# An antibody Fv against a helical face of eIF3m

The binder covers a mostly helical surface, with small contributions from loops, on eukaryotic translation initiation factor 3 subunit M (eIF3m) from Schizosaccharomyces pombe.

Target sequence: DDEQSFAFLLEAVKMDNSTADEAVRELVQRAVNSPKYFFFDDIVTLPPVQQLEQSTLQLLGILSGGMTDDYVSWVAENHAHCQHQKFDEDAIARKMKLLTIASLATQAPNNTLSYGDVAKSLKIDENEVELWIIDVIRAGLVEGRMSQLTKTLSIHRSSY

Starting antibody Fv: VH: EVTLKESGPALVKPTQTLTLTCTFSGFSLSDHGVAVGWIRQPPGKALEWLASIYTNDDKYYNPSLKNRLTISKDTSKNQVVLTMTNMDPVDTATYYCARLDLGYMDVWGQGTMVTVSS VL: DIQMTQSPSSLSASVGDRVTITCLASEDIFSYLAWYQQKPGKAPKLLIYAASSLQSGVPSRFSGSGSGTDYTLTISSLQPEDFATYYCQQSHAIPRTFGGGTKVEIK

Predicted starting complex, target first:
């Protein structure tokens, strides 16, 4: 139901470059807050979205190609903007960690991503890494096999 | 050890442009999530934030200073540069650069005093 | 701009005293608040971030509390090296703004 209403909203904004500002802002708000939406190139390229304020465009750029630290830096300057736009800072932080793992997986040499590299990139304890890898696999962004013995993720496929 | 040091002229005439350089060590503006900011303090008065620049070249300015400020970086030299146009005696202050961590200014330079006078 | 009002503007205290400094924001700043210590002729030093988190290397006699618009810095037992001016600063909205400062002097 929420997925269907989001799809209708996205299609409406795609169809009409003069889409009302409220509808465009609702689309962006729902996309950034959604635990299930990850592909922000589809949104950032829409002409009505490109008319939004610089702070929002910066966030969409981070979501389409950035890392967790980029978001941490951006949000440190944009707490009031998030309050005004009703962007859920914690939901976005979680999304950025998943996207960061997906990016690391895509670039991992020999299709092997160490837990240490993940922990360093996400600025978390290595003991937390497997829970995050489970989440990124459940999100469909990465396919692979974890090994606690070697503390690595062997990557079979990365969709990101 | 993280350090920052401000350099620039001690005396500037009204209407001239001030250029200040922050040279830092112990961190890099090629690291994700790092920023350097500028803050000033007129003699005996409170602190005023001026501008910040992030690794990804995002820039933030105090709106009260309108179009007078430009901030830039040279990552290879570990430097951040602040330019402030149309200086006035009220701009007389100690100017500090600082590292931002999680949006908070956690390490400061020693400051450089800039006097604006004929 | 968010106005930060500190009180008192100055105070005199003795070594060992409990000192409390308050900072009022003109609107909710959601605990995005820092406290700085500045000694004469020196740069500010970060003491507290996120309203209540103690910066590394800062003595535990310093603590921060508060929420919404009302924030407090407490020094539980004042030491000779604590005589300085203290500033609060909000990081909720651009521009970052500072309080006017509280000068703590030895009695």
């Amino acid at each position: 139901d929420d997925e269907q209403s989001f799809a209708f909203l996205l299609e409406a904004v795609k169809m009409d470059n003069s889409t009302a500002d409220e509808a465009v802002r609702e689309l962006v708000q729902r996309a950034v807050n959604s635990p299930k939406y990850f592909f922000f190139d589809d949104i950032v390229t829409l002409p009505p979205v490109q008319q939004l304020e610089q702070s929002t465009l910066q966030l969409l750029g981070i979501l389409s190609g950035g890392m967790t630290d980029d978001y941490v830096s951006w949000v440190a300057e944009n707490h009031a903007h998030c309050q005004h736009q009703k962007f859920d800072e914690d939901a976005i932080a979680r999304k950025m960690k998943l996207l960061t793992i997906a990016s690391l997986a895509t670039q991992a040499p020999n299709n092997t991503l160490s837990y240490g590299d993940v922990a360093k990139s996400l600025k978390i304890d290595e003991n937390e890494v497997e829970l995050w890898i489970i989440d990124v696999i459940r999100a469909g962004l990465v396919e692979g096999r974890m090994s606690q013995l070697t503390k690595t993720l062997s990557i079979h496929r990365s969709s990101y | 050890e993280v350090t920052l040091k401000e350099s620039g002229p001690a005396l500037v005439k009204p209407t001239q442009t001030l250029t200040l350089t922050c040279t830092f060590s112990g961190f890099s503006l090629s690291d994700h999530g790092v920023a350097v900011g500028w803050i000033r303090q007129p003699p005996g008065k409170a602190l005023e934030w001026l501008a910040s620049i992030y690794t990804n070249d995002d820039k933030y300015y105090n709106p009260s200073l309108k179009n007078r400020l430009t901030i830039s970086k040279d990552t290879s030299k570990n430097q951040v540069v602040l330019t402030m146009t149309n200086m006035d005696p009220v701009d007389t202050a100690t100017y500090y650069c600082a590292r931002l961590d999680l949006g908070y200014m956690d390490v400061w330079g020693q400051g450089t005093m800039v006097t604006v006078s004929s | 701009d968010i106005q930060m009002t500190q009180s008192p503007s100055s105070l005199s205290a003795s070594v060992g005293d409990r000192v409390t400094i308050t900072c009022l924001a003109s609107e909710d700043i959601f605990s995005y608040l820092a406290w700085y210590q500045q000694k004469p002729g020196k740069a500010p030093k970060l003491l507290i971030y996120a309203a209540s988190s103690l910066q590394s290397g800062v003595p535990s006699r310093f603590s921060g509390s508060g929420s919404g618009t009302d924030y407090t810095l407490t020094i539980s037992s004042l030491q000779p090296e604590d005589f300085a001016t203290y500033y609060c600063q909000q990081s909720h909205a651009i521009p970052r703004t500072f309080g006017g400062g509280t000068k703590v002097e030895i009695k």

Every structure and binding effect described here comes from computation, not measurement. Residues are numbered sequentially along each chain, not by an antibody scheme. Each mutant is built on and compared with the template, meaning the best design so far.

## The CDR3 loops and their neighbors

Problem: What happens on changing heavy-chain Leu102 to Met and light-chain Ser91 to Asn?

Solution: Predicted binding is about the same, and the template stays. Leu102 only grazes target Val72 and Ala76, whereas Met rests against Val72. Asn91, like Ser, just brushes target Ala76 and His79.

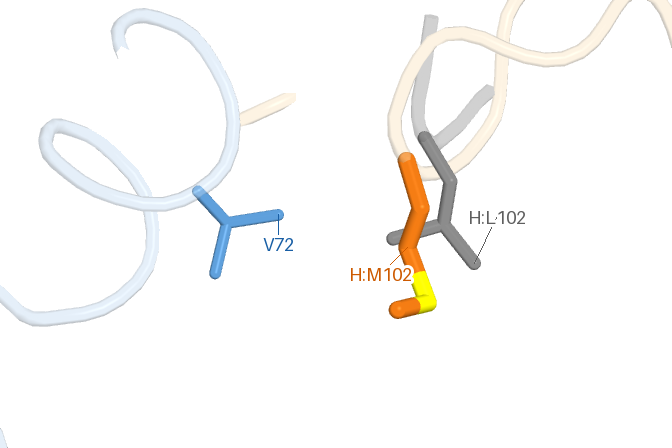
Heavy-chain Leu102 to Met beside target Val72, with the old side chain gray, the new one orange and the target blue. Here and below, any dashes link polar atoms that lie close in one sampled model; the description keeps to bonds found in a majority of the models.

Problem: How does a mutant with heavy-chain Tyr60 to His and light-chain His92 to Ser compare?

Solution: It ranks far lower and is dropped. In the template, Tyr60 lies against target Glu77, while His92 contacts target Ala80 and Gln83 and shares a backbone hydrogen bond with Ala80. The mutant cannot be placed reliably, and neither change can be blamed alone.

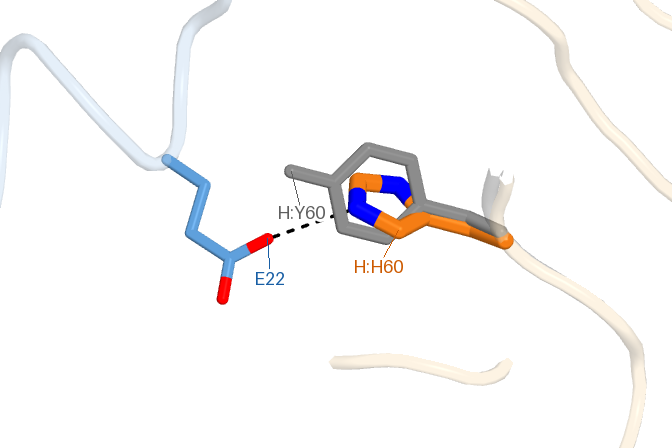
Heavy-chain Tyr60 to His near target Glu22, with the template overlaid on the mutant's pose.

Problem: What follows from light-chain Phe30 to Tyr together with light-chain His92 to Tyr?

Solution: Predicted affinity rises, and this mutant becomes the template. Tyr30 sits against target Gln83 as Phe did. Tyr92 keeps the histidine's contacts and also reaches target His79. The larger ring may cover the helix better, though the paired changes leave the credit unassigned.

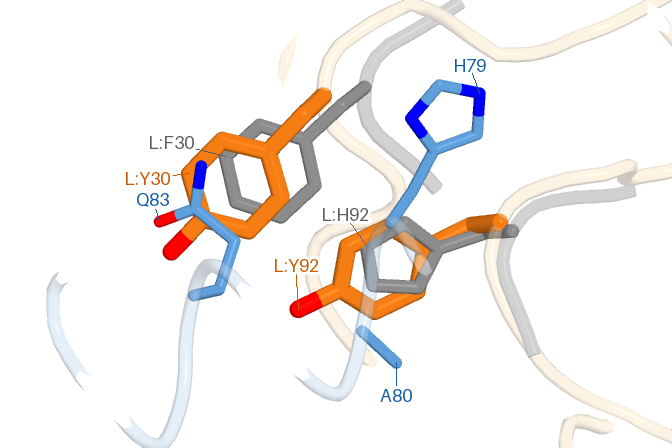
Light-chain Phe30 to Tyr and His92 to Tyr, with target His79, Ala80 and Gln83.

## Around target Glu77

Problem: What is the effect of heavy-chain Ser52 to Ala, in CDR-H2?

Solution: Predicted binding is much weaker, so Ser stays. Its light touch on target Glu77 disappears, and contacts shift elsewhere. Heavy-chain His32 leaves target Asp69 for Met67 and Asp70, and the backbone of heavy-chain Gly33 bonds to Asp70. Light-chain Tyr30 loses target Gln83, and light-chain Tyr32 loses its hydrogen bond to target Glu89. The serine hydroxyl may help seat the whole Fv.

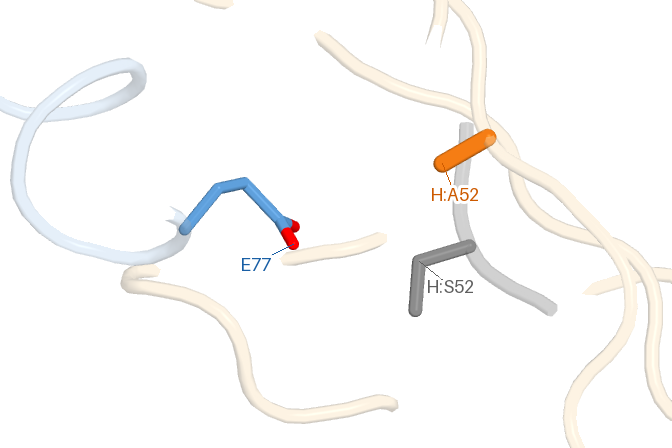
Heavy-chain Ser52 to Ala beside target Glu77.

Problem: How does heavy-chain Ser52 to Gln fare?

Solution: By the model, this mutant is far less likely to bind, and it is set aside. No dependable pose shows what replaces the serine's slight contact with target Glu77. Gln is polar too, but may be too long for the space.

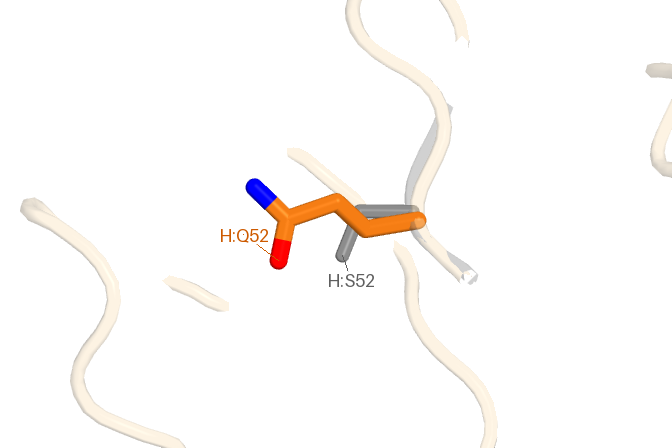
Heavy-chain Ser52 to Gln, with the template overlaid on the mutant's pose.

Problem: What does heavy-chain Ser52 to Asn do?

Solution: The change is expected to enhance affinity and joins the template. Where Ser only skims target Glu77, Asn forms a hydrogen bond. Ala has no side-chain donor and Gln carries its amide one carbon farther out, so the series suggests that both polarity and reach matter.

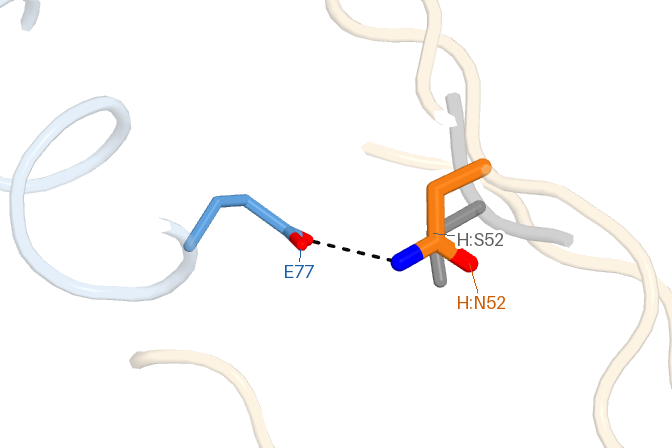
Heavy-chain Ser52 to Asn beside target Glu77.

Problem: What comes of light-chain Arg96 to Thr, in CDR-L3?

Solution: Predicted affinity falls sharply, and Arg is retained. Its salt bridge with target Glu77 is lost, and the Fv adopts a different pose in which Thr grazes target Leu149. The charge pair probably anchors the binder in a way a short, neutral side chain cannot.

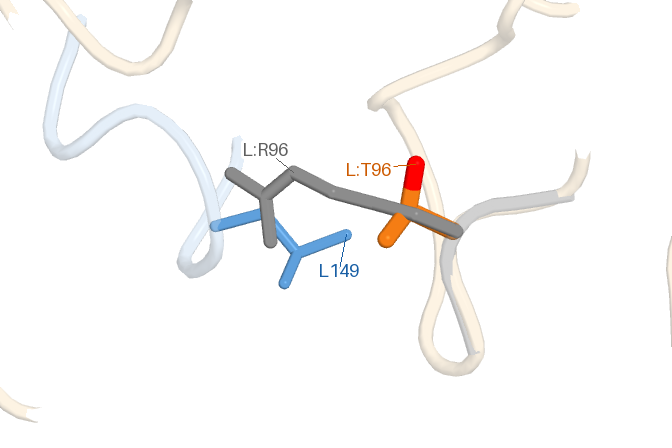
Light-chain Arg96 to Thr near target Leu149, with the template overlaid on the mutant's pose.

## CDR-L1 and the rim of the interface

Problem: How does binding respond to light-chain Tyr32 to Trp?

Solution: It is predicted to be much weaker, so the template keeps Tyr. Tyr32 leans on target His79 and hydrogen-bonds to both His79 and Glu89, while the mutant has no trustworthy placement. Trp is bulkier and lacks the hydroxyl, and either difference could matter.

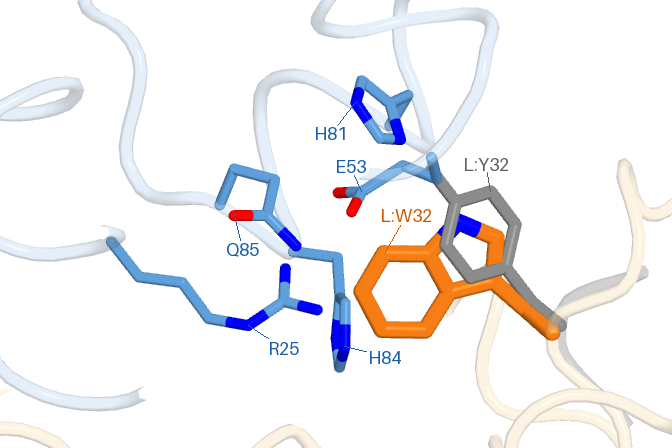
Light-chain Tyr32 to Trp with target Arg25, Glu53, His81, His84 and Gln85, the template overlaid on the mutant's pose.

Problem: What results from pairing heavy-chain Thr55 to Phe with light-chain Tyr30 to Thr?

Solution: The mutant ranks about level with the template, which stays. Phe55 meets target Asp69, where Thr had no lasting contact, while Thr30 gives up the contact with target Gln83. A gain may offset a loss, or both may matter little.

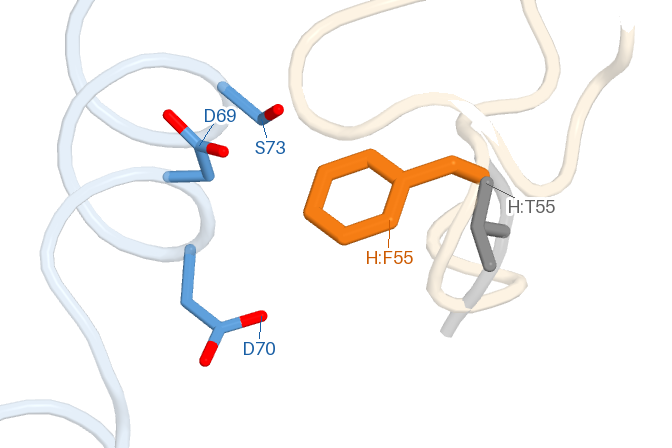
Heavy-chain Thr55 to Phe with target Asp69, Asp70 and Ser73.

Problem: What happens with light-chain Tyr30 to Asp?

Solution: This change is expected to reduce affinity greatly and is not kept. Tyr lies against target Gln83, but the mutant's pose is uncertain. Thr also lacks the ring and is tolerated in the previous pair, so the negative charge may be the trouble, perhaps because this target face is already acidic.

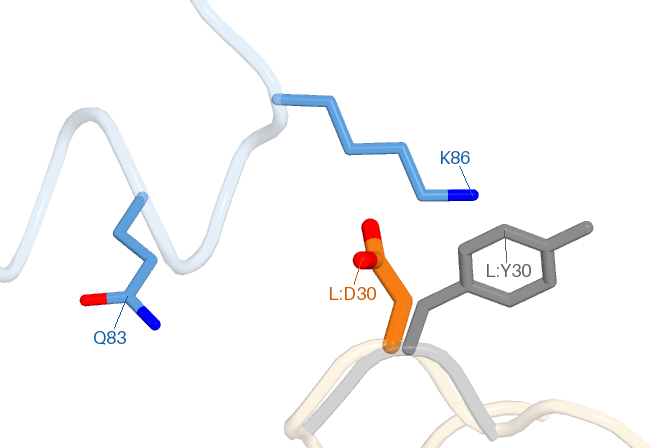
Light-chain Tyr30 to Asp with target Gln83 and Lys86, the template overlaid on the mutant's pose.

## The Asp69 and Ala80 ends of the target site

Problem: How do heavy-chain His32 to Arg and heavy-chain Thr55 to Trp perform together?

Solution: Predicted binding is much stronger, making this the new template. His32 touches target Asp69 and hydrogen-bonds to Asp70. Arg stays against Asp69, forms salt bridges with both aspartates and bonds through its backbone to target Lys123. Unlike Thr, Trp55 covers both aspartates and hydrogen-bonds to target Ser73. Complementary charge and a broad ring plausibly both help, but neither change is tested alone.

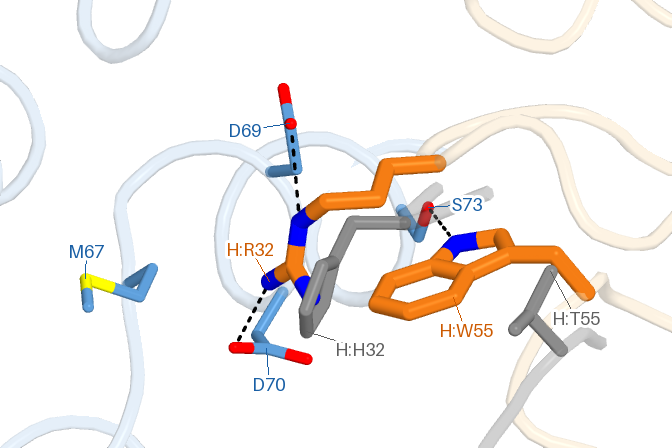
Heavy-chain His32 to Arg and Thr55 to Trp, with target Met67, Asp69, Asp70 and Ser73.

Problem: What is the outcome of light-chain Ser91 to His with light-chain Tyr92 to Ile?

Solution: The mutant ranks lower and is not carried forward. Where Ser made glancing contact, His91 presses on target Ala76 and hydrogen-bonds to its backbone. Ile92 keeps target His79 and Ala80, including the backbone bond, but loses Gln83. Heavy-chain Arg32 gains target Met67. These contacts do not readily explain the decline.

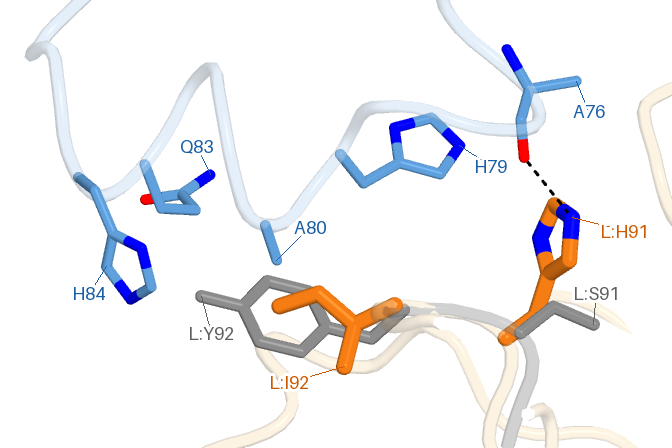
Light-chain Ser91 to His and Tyr92 to Ile, with target Ala76, His79, Ala80, Gln83 and His84.

Problem: What does heavy-chain Gly33 to Glu do in CDR-H1?

Solution: Predicted affinity falls, so Gly stays. Gly only brushes target Ser73, whereas Glu contacts target Asp69, Val72 and Lys123, forming a salt bridge with the lysine. Hydrogen bonds also appear from heavy-chain Asn56 to target Asp70, light-chain Tyr30 to target Gln83, and light-chain Arg96 to the target Ala76 backbone. However, the new carboxylate sits near negatively charged Asp69, and heavy-chain Arg32 loses its backbone bond to Lys123. These costs apparently outweigh the gains.

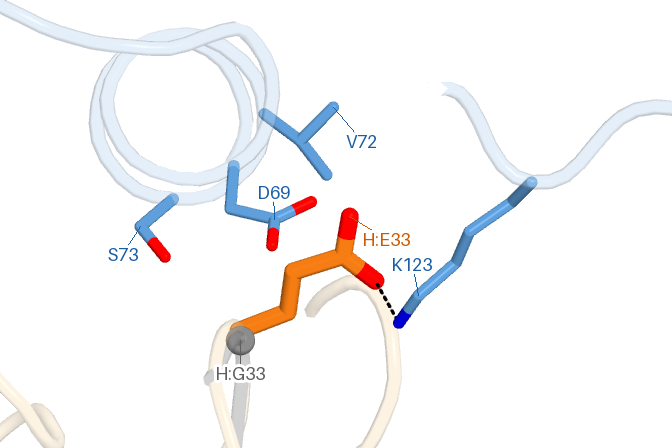
Heavy-chain Gly33 to Glu with target Asp69, Val72, Ser73 and Lys123.

Problem: How does light-chain Tyr92 to Thr compare?

Solution: Predicted binding is essentially unchanged, and the template stands. Thr loses target Gln83 but still lies against His79 and Ala80 and keeps the backbone bond to Ala80. The ring therefore seems dispensable here.

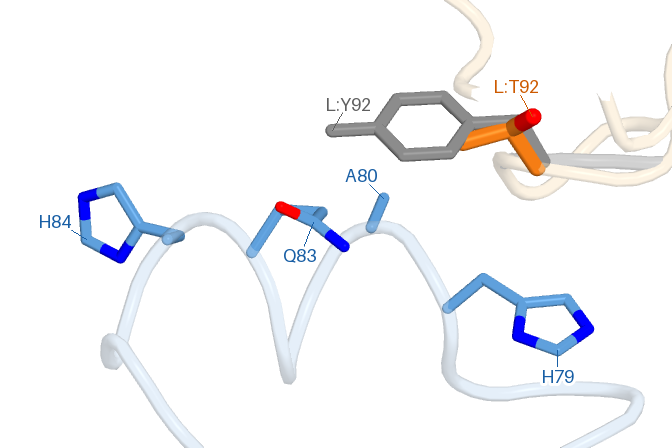
Light-chain Tyr92 to Thr with target His79, Ala80, Gln83 and His84.

## The whole interface

The best design ranks far higher than the start. It carries heavy-chain His32 to Arg, Ser52 to Asn and Thr55 to Trp, with light-chain Phe30 to Tyr and His92 to Tyr.

Final sequence: VH: EVTLKESGPALVKPTQTLTLTCTFSGFSLSDRGVAVGWIRQPPGKALEWLANIYWNDDKYYNPSLKNRLTISKDTSKNQVVLTMTNMDPVDTATYYCARLDLGYMDVWGQGTMVTVSS VL: DIQMTQSPSSLSASVGDRVTITCLASEDIYSYLAWYQQKPGKAPKLLIYAASSLQSGVPSRFSGSGSGTDYTLTISSLQPEDFATYYCQQSYAIPRTFGGGTKVEIK

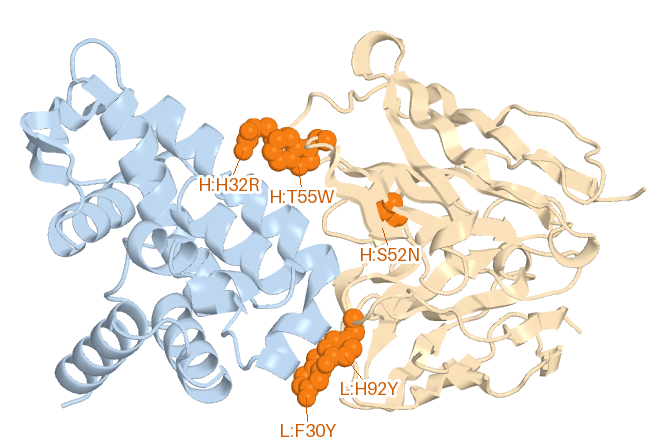
The final complex, with the target pale blue, the binder pale orange and side chains that differ from the start as orange spheres.

The predictions favor a binder that meets this target's carboxylates with positive charge, hydrogen-bond donors and aromatic rings. Around target Glu77, that means light-chain Arg96, a short amide at heavy-chain position 52, and heavy-chain Tyr54 and Tyr60 alongside. At target Asp69 and Asp70, it means heavy-chain Arg32 and Trp55 as a pair.

Toward the other end, the model prefers light-chain Tyr32 for target His79 and Glu89. Light-chain position 92 accepts Tyr or Thr, both preserving the backbone bond to target Ala80.

The predictions argue against acidic residues at light-chain position 30 or heavy-chain position 33, Ala or Gln at heavy-chain position 52, Trp at light-chain position 32, and loss of the light-chain Arg96 salt bridge. Added contacts alone do not ensure stronger predicted binding, since charge and fit appear to matter as well.